Mutating a nanobody against the copper chaperone CopZ

The target is the copper chaperone CopZ from Halogranum.

Target sequence: MSHRERLTVTAIDCTGCKETILRALQRVDGVQRATVDHLSGTVEVLVDGDVSVGDLRATMERLGYDANP

Starting nanobody, numbered sequentially along the chain: QVQLQESGGGLVQAGGSLRLSCVASGRTSSDVLNVWFRQAPGKERKFVAAIDNDGIDYAESVKGRFTISRDNAKNTVHLQMNSLKPEDTAVYYCHSVDYGTNPAYWGKGTQVTVSS

This is the structural model for those sequences.
Amino acid sequence: MSHRERLTVTAIDCTGCKETILRALQRVDGVQRATVDHLSGTVEVLVDGDVSVGDLRATMERLGYDANP
Amino acid sequence: QVQLQESGGGLVQAGGSLRLSCVASGRTSSDVLNVWFRQAPGKERKFVAAIDNDGIDYAESVKGRFTISRDNAKNTVHLQMNSLKPEDTAVYYCHSVDYGTNPAYWGKGTQVTVSS
């Protein structure tokens, strides 16, 4: 069962970092689709039911970004 | 486990160039995202450039001036910085994310100072 998760991520302020984040999220097992709004710092991800917001936050932090639900 | 070491920082006049290097040692992978971040005093760490097997990305503020590249035979990532400006002054950090096992590593940083 798919569901959407939303994170707020600080320090996203450019198109280049948006594209890097999108490529990295697409490699996470269970991620179907992702969008990034670099003006608001909002990341929305369509995921399988096995993927939690905590998993996504850990991924963003490994990429070098602070992330909050 | 991987260790990252940056080099190539220093003091340079505006309009000048520097080439940063980041050497990875230890157990490395071929499916890795390498990122350069920078942090100016009193500011948040900011994305500069990234490279993986699928592509290269730049922050708008450096596009056309900086070039990221990677030499997989030497486990080294480079950042060629041209047309430097005082606002490029920061500590530059190398960051590495292994897609296959999802570990992430940070270098200690190298100082870049651009004087007017």

All structures and binding outcomes here come from computation, and none has been measured.

1. What do D31S and Y99I do to the starting nanobody? Its Asp31 in CDR1 forms a salt bridge with target Arg27, and its Tyr99 in CDR3 rests against target Ala24 and Arg27. Result: the pair is predicted to be strongly deleterious, and the starting design stays. No reliable complex emerges. Both mutations disturb partners of Arg27, so either could be responsible.

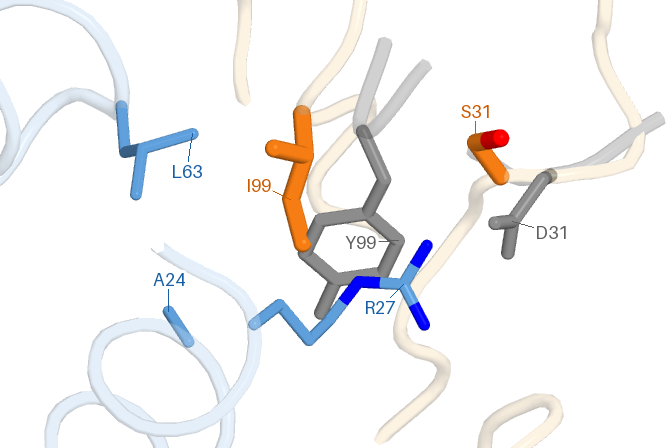
Y99I and D31S near target Ala24, Arg27 and Leu63, with old side chains gray, new ones orange and target residues blue. Only one of the repeated predictions is pictured each time, with dashes for its possible hydrogen bonds; the description keeps to bonds found in a majority of the models.

2. How do N102Q and P103G fare in CDR3? Binder Asn102 touches target Arg62 and hydrogen-bonds to it through its own backbone, while Pro103 has no lasting target contact. Result: a predicted gain makes this the best design so far, and both mutations carry forward. Gln102 still lies against Arg62, without the hydrogen bond, and Gly103 makes no steady contact. The contacts don't explain the gain.

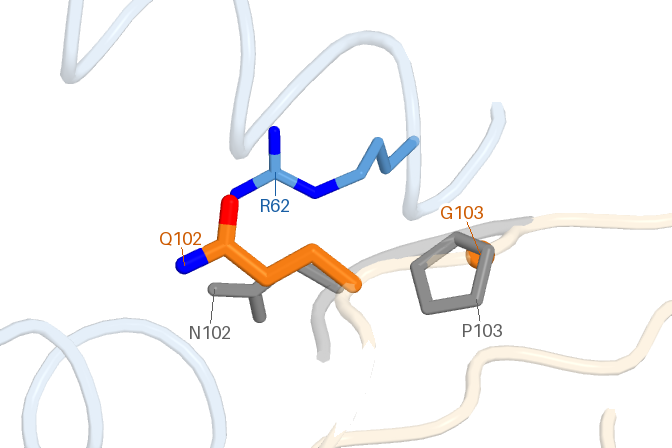
N102Q and P103G beside target Arg62.

3. What about H95R with V97Q, also in CDR3? Binder His95 hydrogen-bonds to the backbone of target Arg62, and Val97 sits against target Leu63. Result: this is computed to be highly unfavorable and is dropped. The binding mode becomes uncertain. Arginine may be too long for the backbone bond, or glutamine too polar for the leucine.

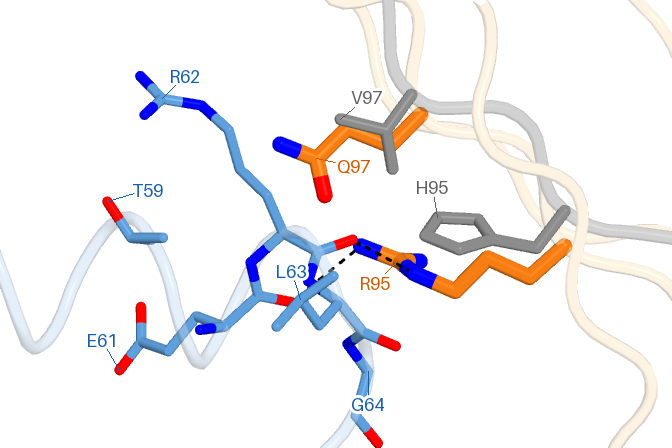
H95R and V97Q with target Thr59, Glu61, Arg62, Leu63 and Gly64.

4. Can CDR1 take D31G and L33F? Binder Asp31 pairs with target Arg27, and Leu33 leans on Thr20 in the same target helix. Result: the variant is set aside with a large predicted loss. It has no dependable placement. Glycine gives up the charge and phenylalanine may crowd the helix, but their effects can't be separated.

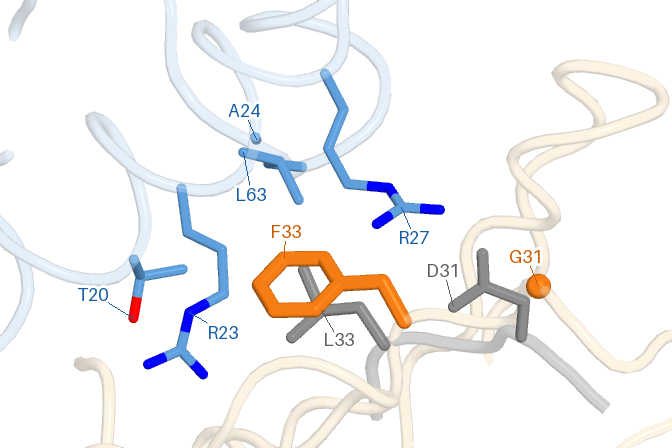
L33F and D31G with target Thr20, Arg23, Ala24, Arg27 and Leu63.

5. What happens with the aromatic pair A50F and H95Y? Binder Ala50 in CDR2 touches target Thr20, and His95 bonds to the target's Arg62 backbone. Result: the combination is predicted to be severely deleterious and is discarded. The model cannot settle on a complex, perhaps because one or both sites lack room for a larger side chain.

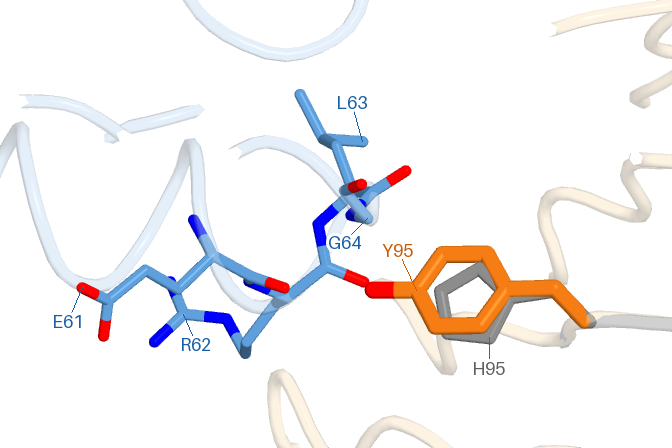
H95Y, overlaid on the earlier design's pose, with target Glu61, Arg62, Leu63 and Gly64.

6. What does H95V do alone? It puts a small hydrophobic side chain in place of the binder histidine that bonds to the backbone of target Arg62. Result: a large predicted loss, so His95 stays. No clear pose is found. Valine's side chain cannot hydrogen-bond, which suggests that this polar contact matters.

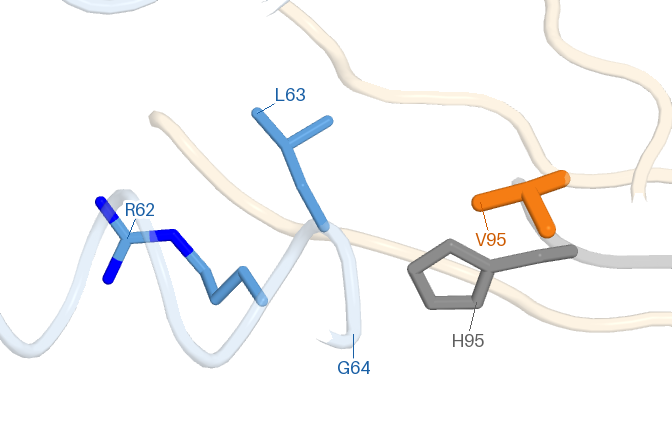
H95V with target Arg62, Leu63 and Gly64.

7. How does Y99R compare with the best design so far? The binder's tyrosine ring covers target Ala24 and Arg27. Result: arginine is computed to be very unfavorable and is not kept. The complex is no longer well defined. Losing the ring and placing a positive charge near Arg27 are both plausible causes.

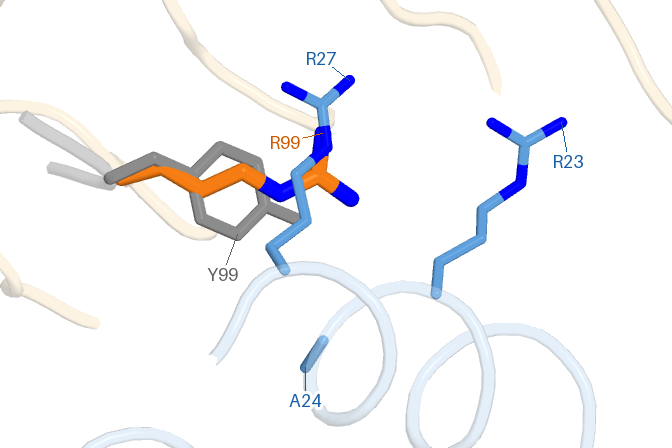
Y99R with target Arg23, Ala24 and Arg27.

8. And H95Y by itself? Tyrosine offers a ring and a polar group, as does binder His95 in its bond to the target's Arg62 backbone. Result: it is rejected, with a steep predicted loss. No trustworthy pose remains, so this mutation alone could account for variant 5. Histidine's particular size and bonding geometry seem to matter.

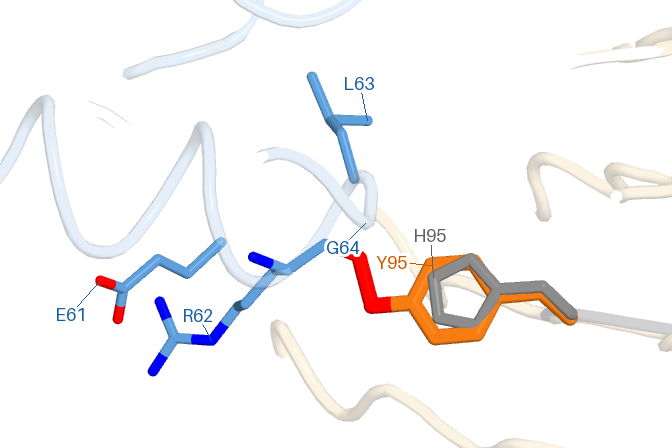
H95Y with target Glu61, Arg62, Leu63 and Gly64.

9. What is the effect of D52Y in CDR2? Binder Asp52 forms a salt bridge with target Arg23. Result: the mutation is predicted to be strongly deleterious, and aspartate stays. The nanobody's position becomes uncertain, probably because a bulky neutral ring cannot replace a compact negative charge.

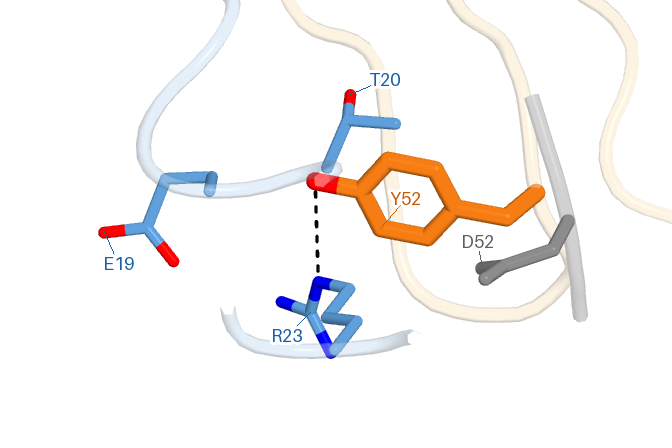
D52Y with target Glu19, Thr20 and Arg23.

10. What comes of L33S with A104F? Binder Leu33 contacts target Thr20, and Ala104 in CDR3 contacts target Arg62. Result: the pair is computed to be highly unfavorable and goes no further. No convincing complex forms in the model. Serine may leave a gap, or phenylalanine may add too much bulk.

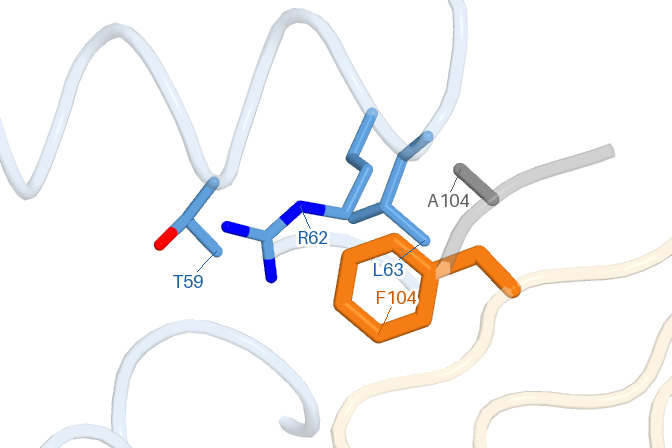
A104F with target Thr59, Arg62 and Leu63.

11. How do two tryptophans, G55W and A104W, behave? Binder Gly55 in CDR2 only grazes target Arg23, while Ala104 rests on target Arg62. Result: a large predicted loss, and neither is kept. Trp55 spreads over target Glu19, Thr20 and Arg23, Trp104 touches Arg62, and some packing appears elsewhere. However, binder Leu33 leaves Thr20, and binder Asp54 and Asp57 lose their salt bridges to target Arg27 and Arg23. The bulk seems to displace more useful contacts.

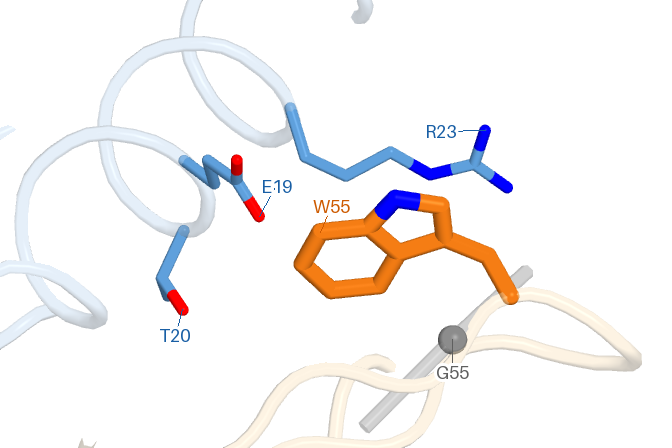
G55W with target Glu19, Thr20 and Arg23.

12. What about G55A with V97P? Binder Gly55 brushes target Arg23, and Val97 meets target Leu63. Result: the variant is predicted to be deleterious, though less drastically, and is dropped. Ala55 now lies against Arg23, and Pro97 against target Arg62 and Leu63. Binder Asp52 takes over the Arg27 salt bridge from Asp54. These contacts don't explain the loss, though both mutations restrict the backbone.

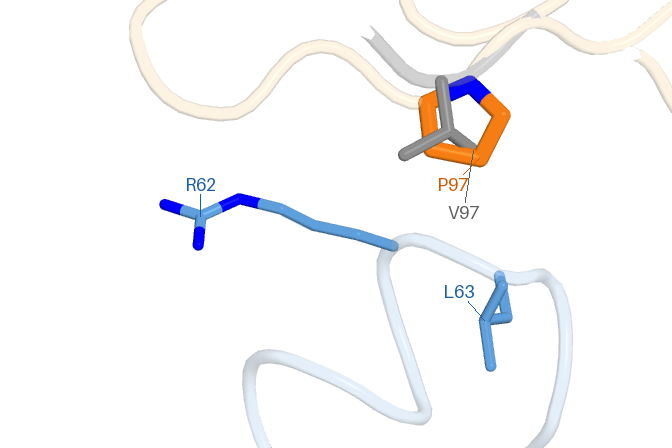
V97P with target Arg62 and Leu63.

13. What do I56T and D57S change in CDR2? Binder Ile56 hardly reaches target Arg23. Asp57 sits on target Gly16 and Thr20, hydrogen-bonds to Thr20 and forms a salt bridge with Arg23. Result: the pair is predicted to be neutral and is not adopted. Thr56 stays peripheral, Ser57 keeps Gly16 and hydrogen-bonds to target Glu19 and Arg23, and binder Phe47 reaches Thr20. Position 57 apparently can do without a charge.

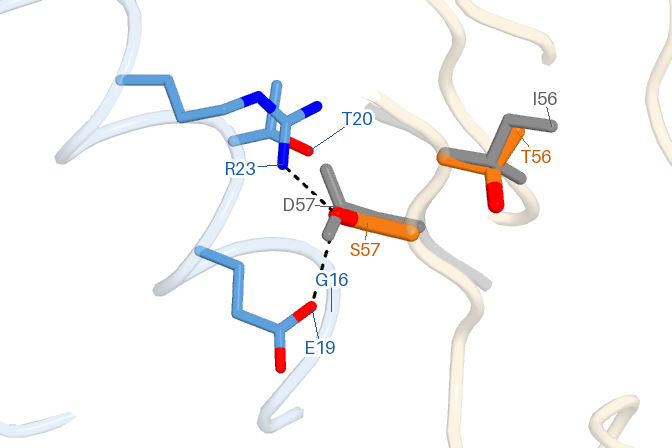
D57S and I56T with target Gly16, Glu19, Thr20 and Arg23.

14. How do D57H and Q102P fare? Binder Asp57 engages target Gly16, Thr20 and Arg23, while Gln102 touches target Arg62. Result: this variant is computed to be very unfavorable and is abandoned. Its pose is unresolved. Histidine may fit poorly against the helix, or proline may distort CDR3.

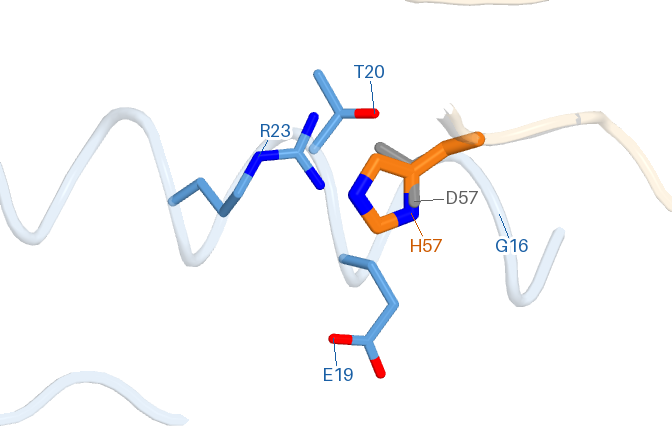
D57H, overlaid on the earlier design's pose, with target Gly16, Glu19, Thr20 and Arg23.

15. What follows from N34D and D57N? Binder Asn34 in CDR1 has no steady contact, and Asp57 still meets target Gly16, Thr20 and Arg23. Result: the pair is predicted to be beneficial and becomes the best design so far. Asp34 stays off the target, while Asn57 hydrogen-bonds to target Glu19, Thr20 and Arg23. On the binder, Phe47 gains Thr20, Asp52 nestles against Arg23 and the Gly55 backbone bonds to it, although Asp54 loses its bridge to target Arg27. An amide both donates and accepts hydrogen bonds, which may suit these oppositely charged neighbors, but N34D could also contribute.

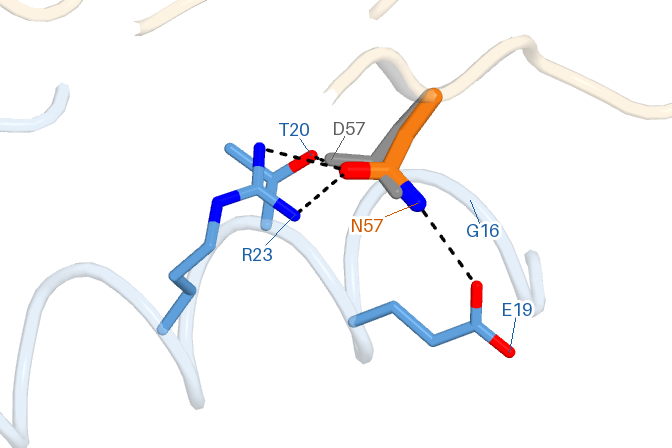
D57N with target Gly16, Glu19, Thr20 and Arg23.

16. What do G55D and Y99V do to this design? Binder Gly55 now has its backbone bond to target Arg23, and Tyr99 lies on target Ala24 and Arg27. Result: a large predicted loss, so both are discarded. The model gives no firm pose. Valine may cover too little of the helix, or the CDR2 turn may need glycine's flexibility.

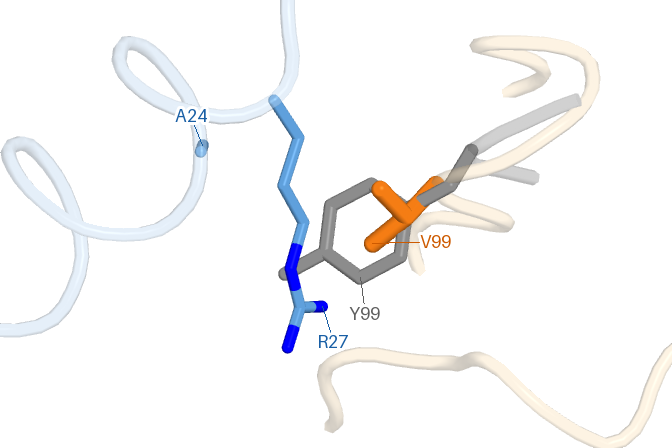
Y99V with target Ala24 and Arg27.

17. How does the acidic pair Y99E and A104E perform? Binder Tyr99 touches target Ala24 and Arg27, and Ala104 touches target Arg62. Result: it is predicted to be severely deleterious and is dropped. No reliable complex appears, despite the nearby arginines. Shape and packing may count for more than opposite charge at one or both sites.

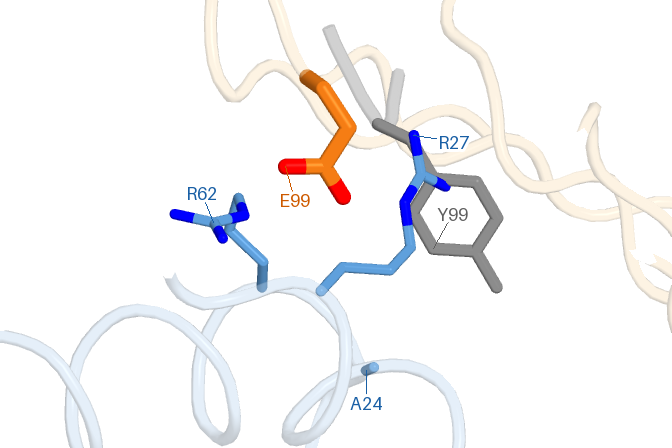
Y99E with target Ala24, Arg27 and Arg62.

18. What does V97L do alone? Binder Val97 rests against target Leu63, and leucine is one carbon larger. Result: the mutation is computed to be favorable and joins the best design so far. Leu97 keeps that contact, binder His95 also reaches Leu63, and framework Glu44 and Lys46 pick up target Thr10 and Ala11, respectively. The longer hydrophobic side chain may seat the nanobody more snugly.

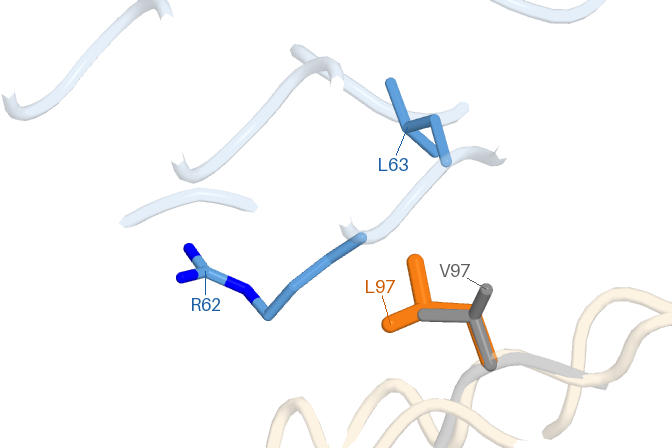
V97L with target Arg62 and Leu63.

19. What about I56D with Y99R? Binder Ile56 skims target Arg23, and Tyr99 covers target Ala24 and Arg27. Result: the variant is rejected with a large predicted loss. Its placement is uncertain. Y99R did much the same alone, so little can be learned about I56D.

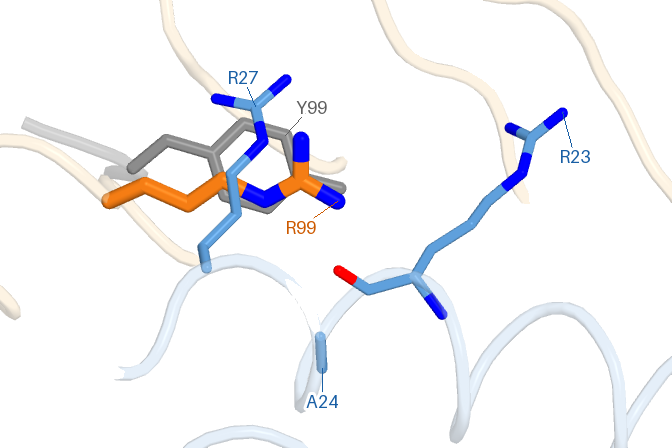
Y99R with target Arg23, Ala24 and Arg27.

The best design overall is variant 18, carrying N34D, D57N, V97L, N102Q and P103G. It is predicted to bind far better than the start, with a confidently modelled interface.

Final sequence: QVQLQESGGGLVQAGGSLRLSCVASGRTSSDVLDVWFRQAPGKERKFVAAIDNDGINYAESVKGRFTISRDNAKNTVHLQMNSLKPEDTAVYYCHSLDYGTQGAYWGKGTQVTVSS

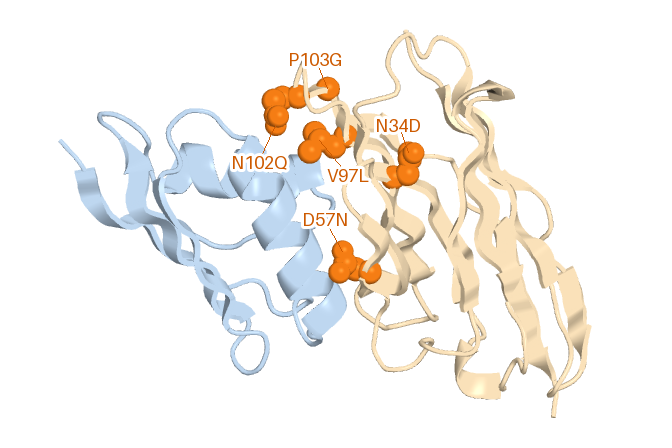
The final complex, with the target pale blue, the binder pale orange and side chains that differ from the start as orange spheres.

What does CopZ want from a binder? Along the target helix from Gly16 to Arg27, the predictions favor binder Asp52 opposite Arg23, a small neutral hydrogen-bonding residue such as asparagine at 57, and tyrosine at 99 over Ala24 and Arg27. They also support keeping binder Asp31 opposite Arg27, Leu33 and Ala50 against Thr20, and Gly55, although these changed only in pairs.

Around target Arg62 and Leu63, they favor binder His95 for its bond to the backbone and hydrophobic leucine at 97, with Gln102 and a small Ala104 alongside. The framework contributes too, though it was never mutated: binder Phe37, Arg45 and Trp106 meet target Gly64, Phe47 covers Cys14 to Thr20, Lys46 pairs with Asp13, and Glu44 and Glu60 bond to Thr10 and Thr15.

The predictions argue against replacing binder His95, Tyr99 or Asp52. Every variant that introduced a large aromatic side chain is computed to fare much worse, and so is every one that added an acid beside a target arginine.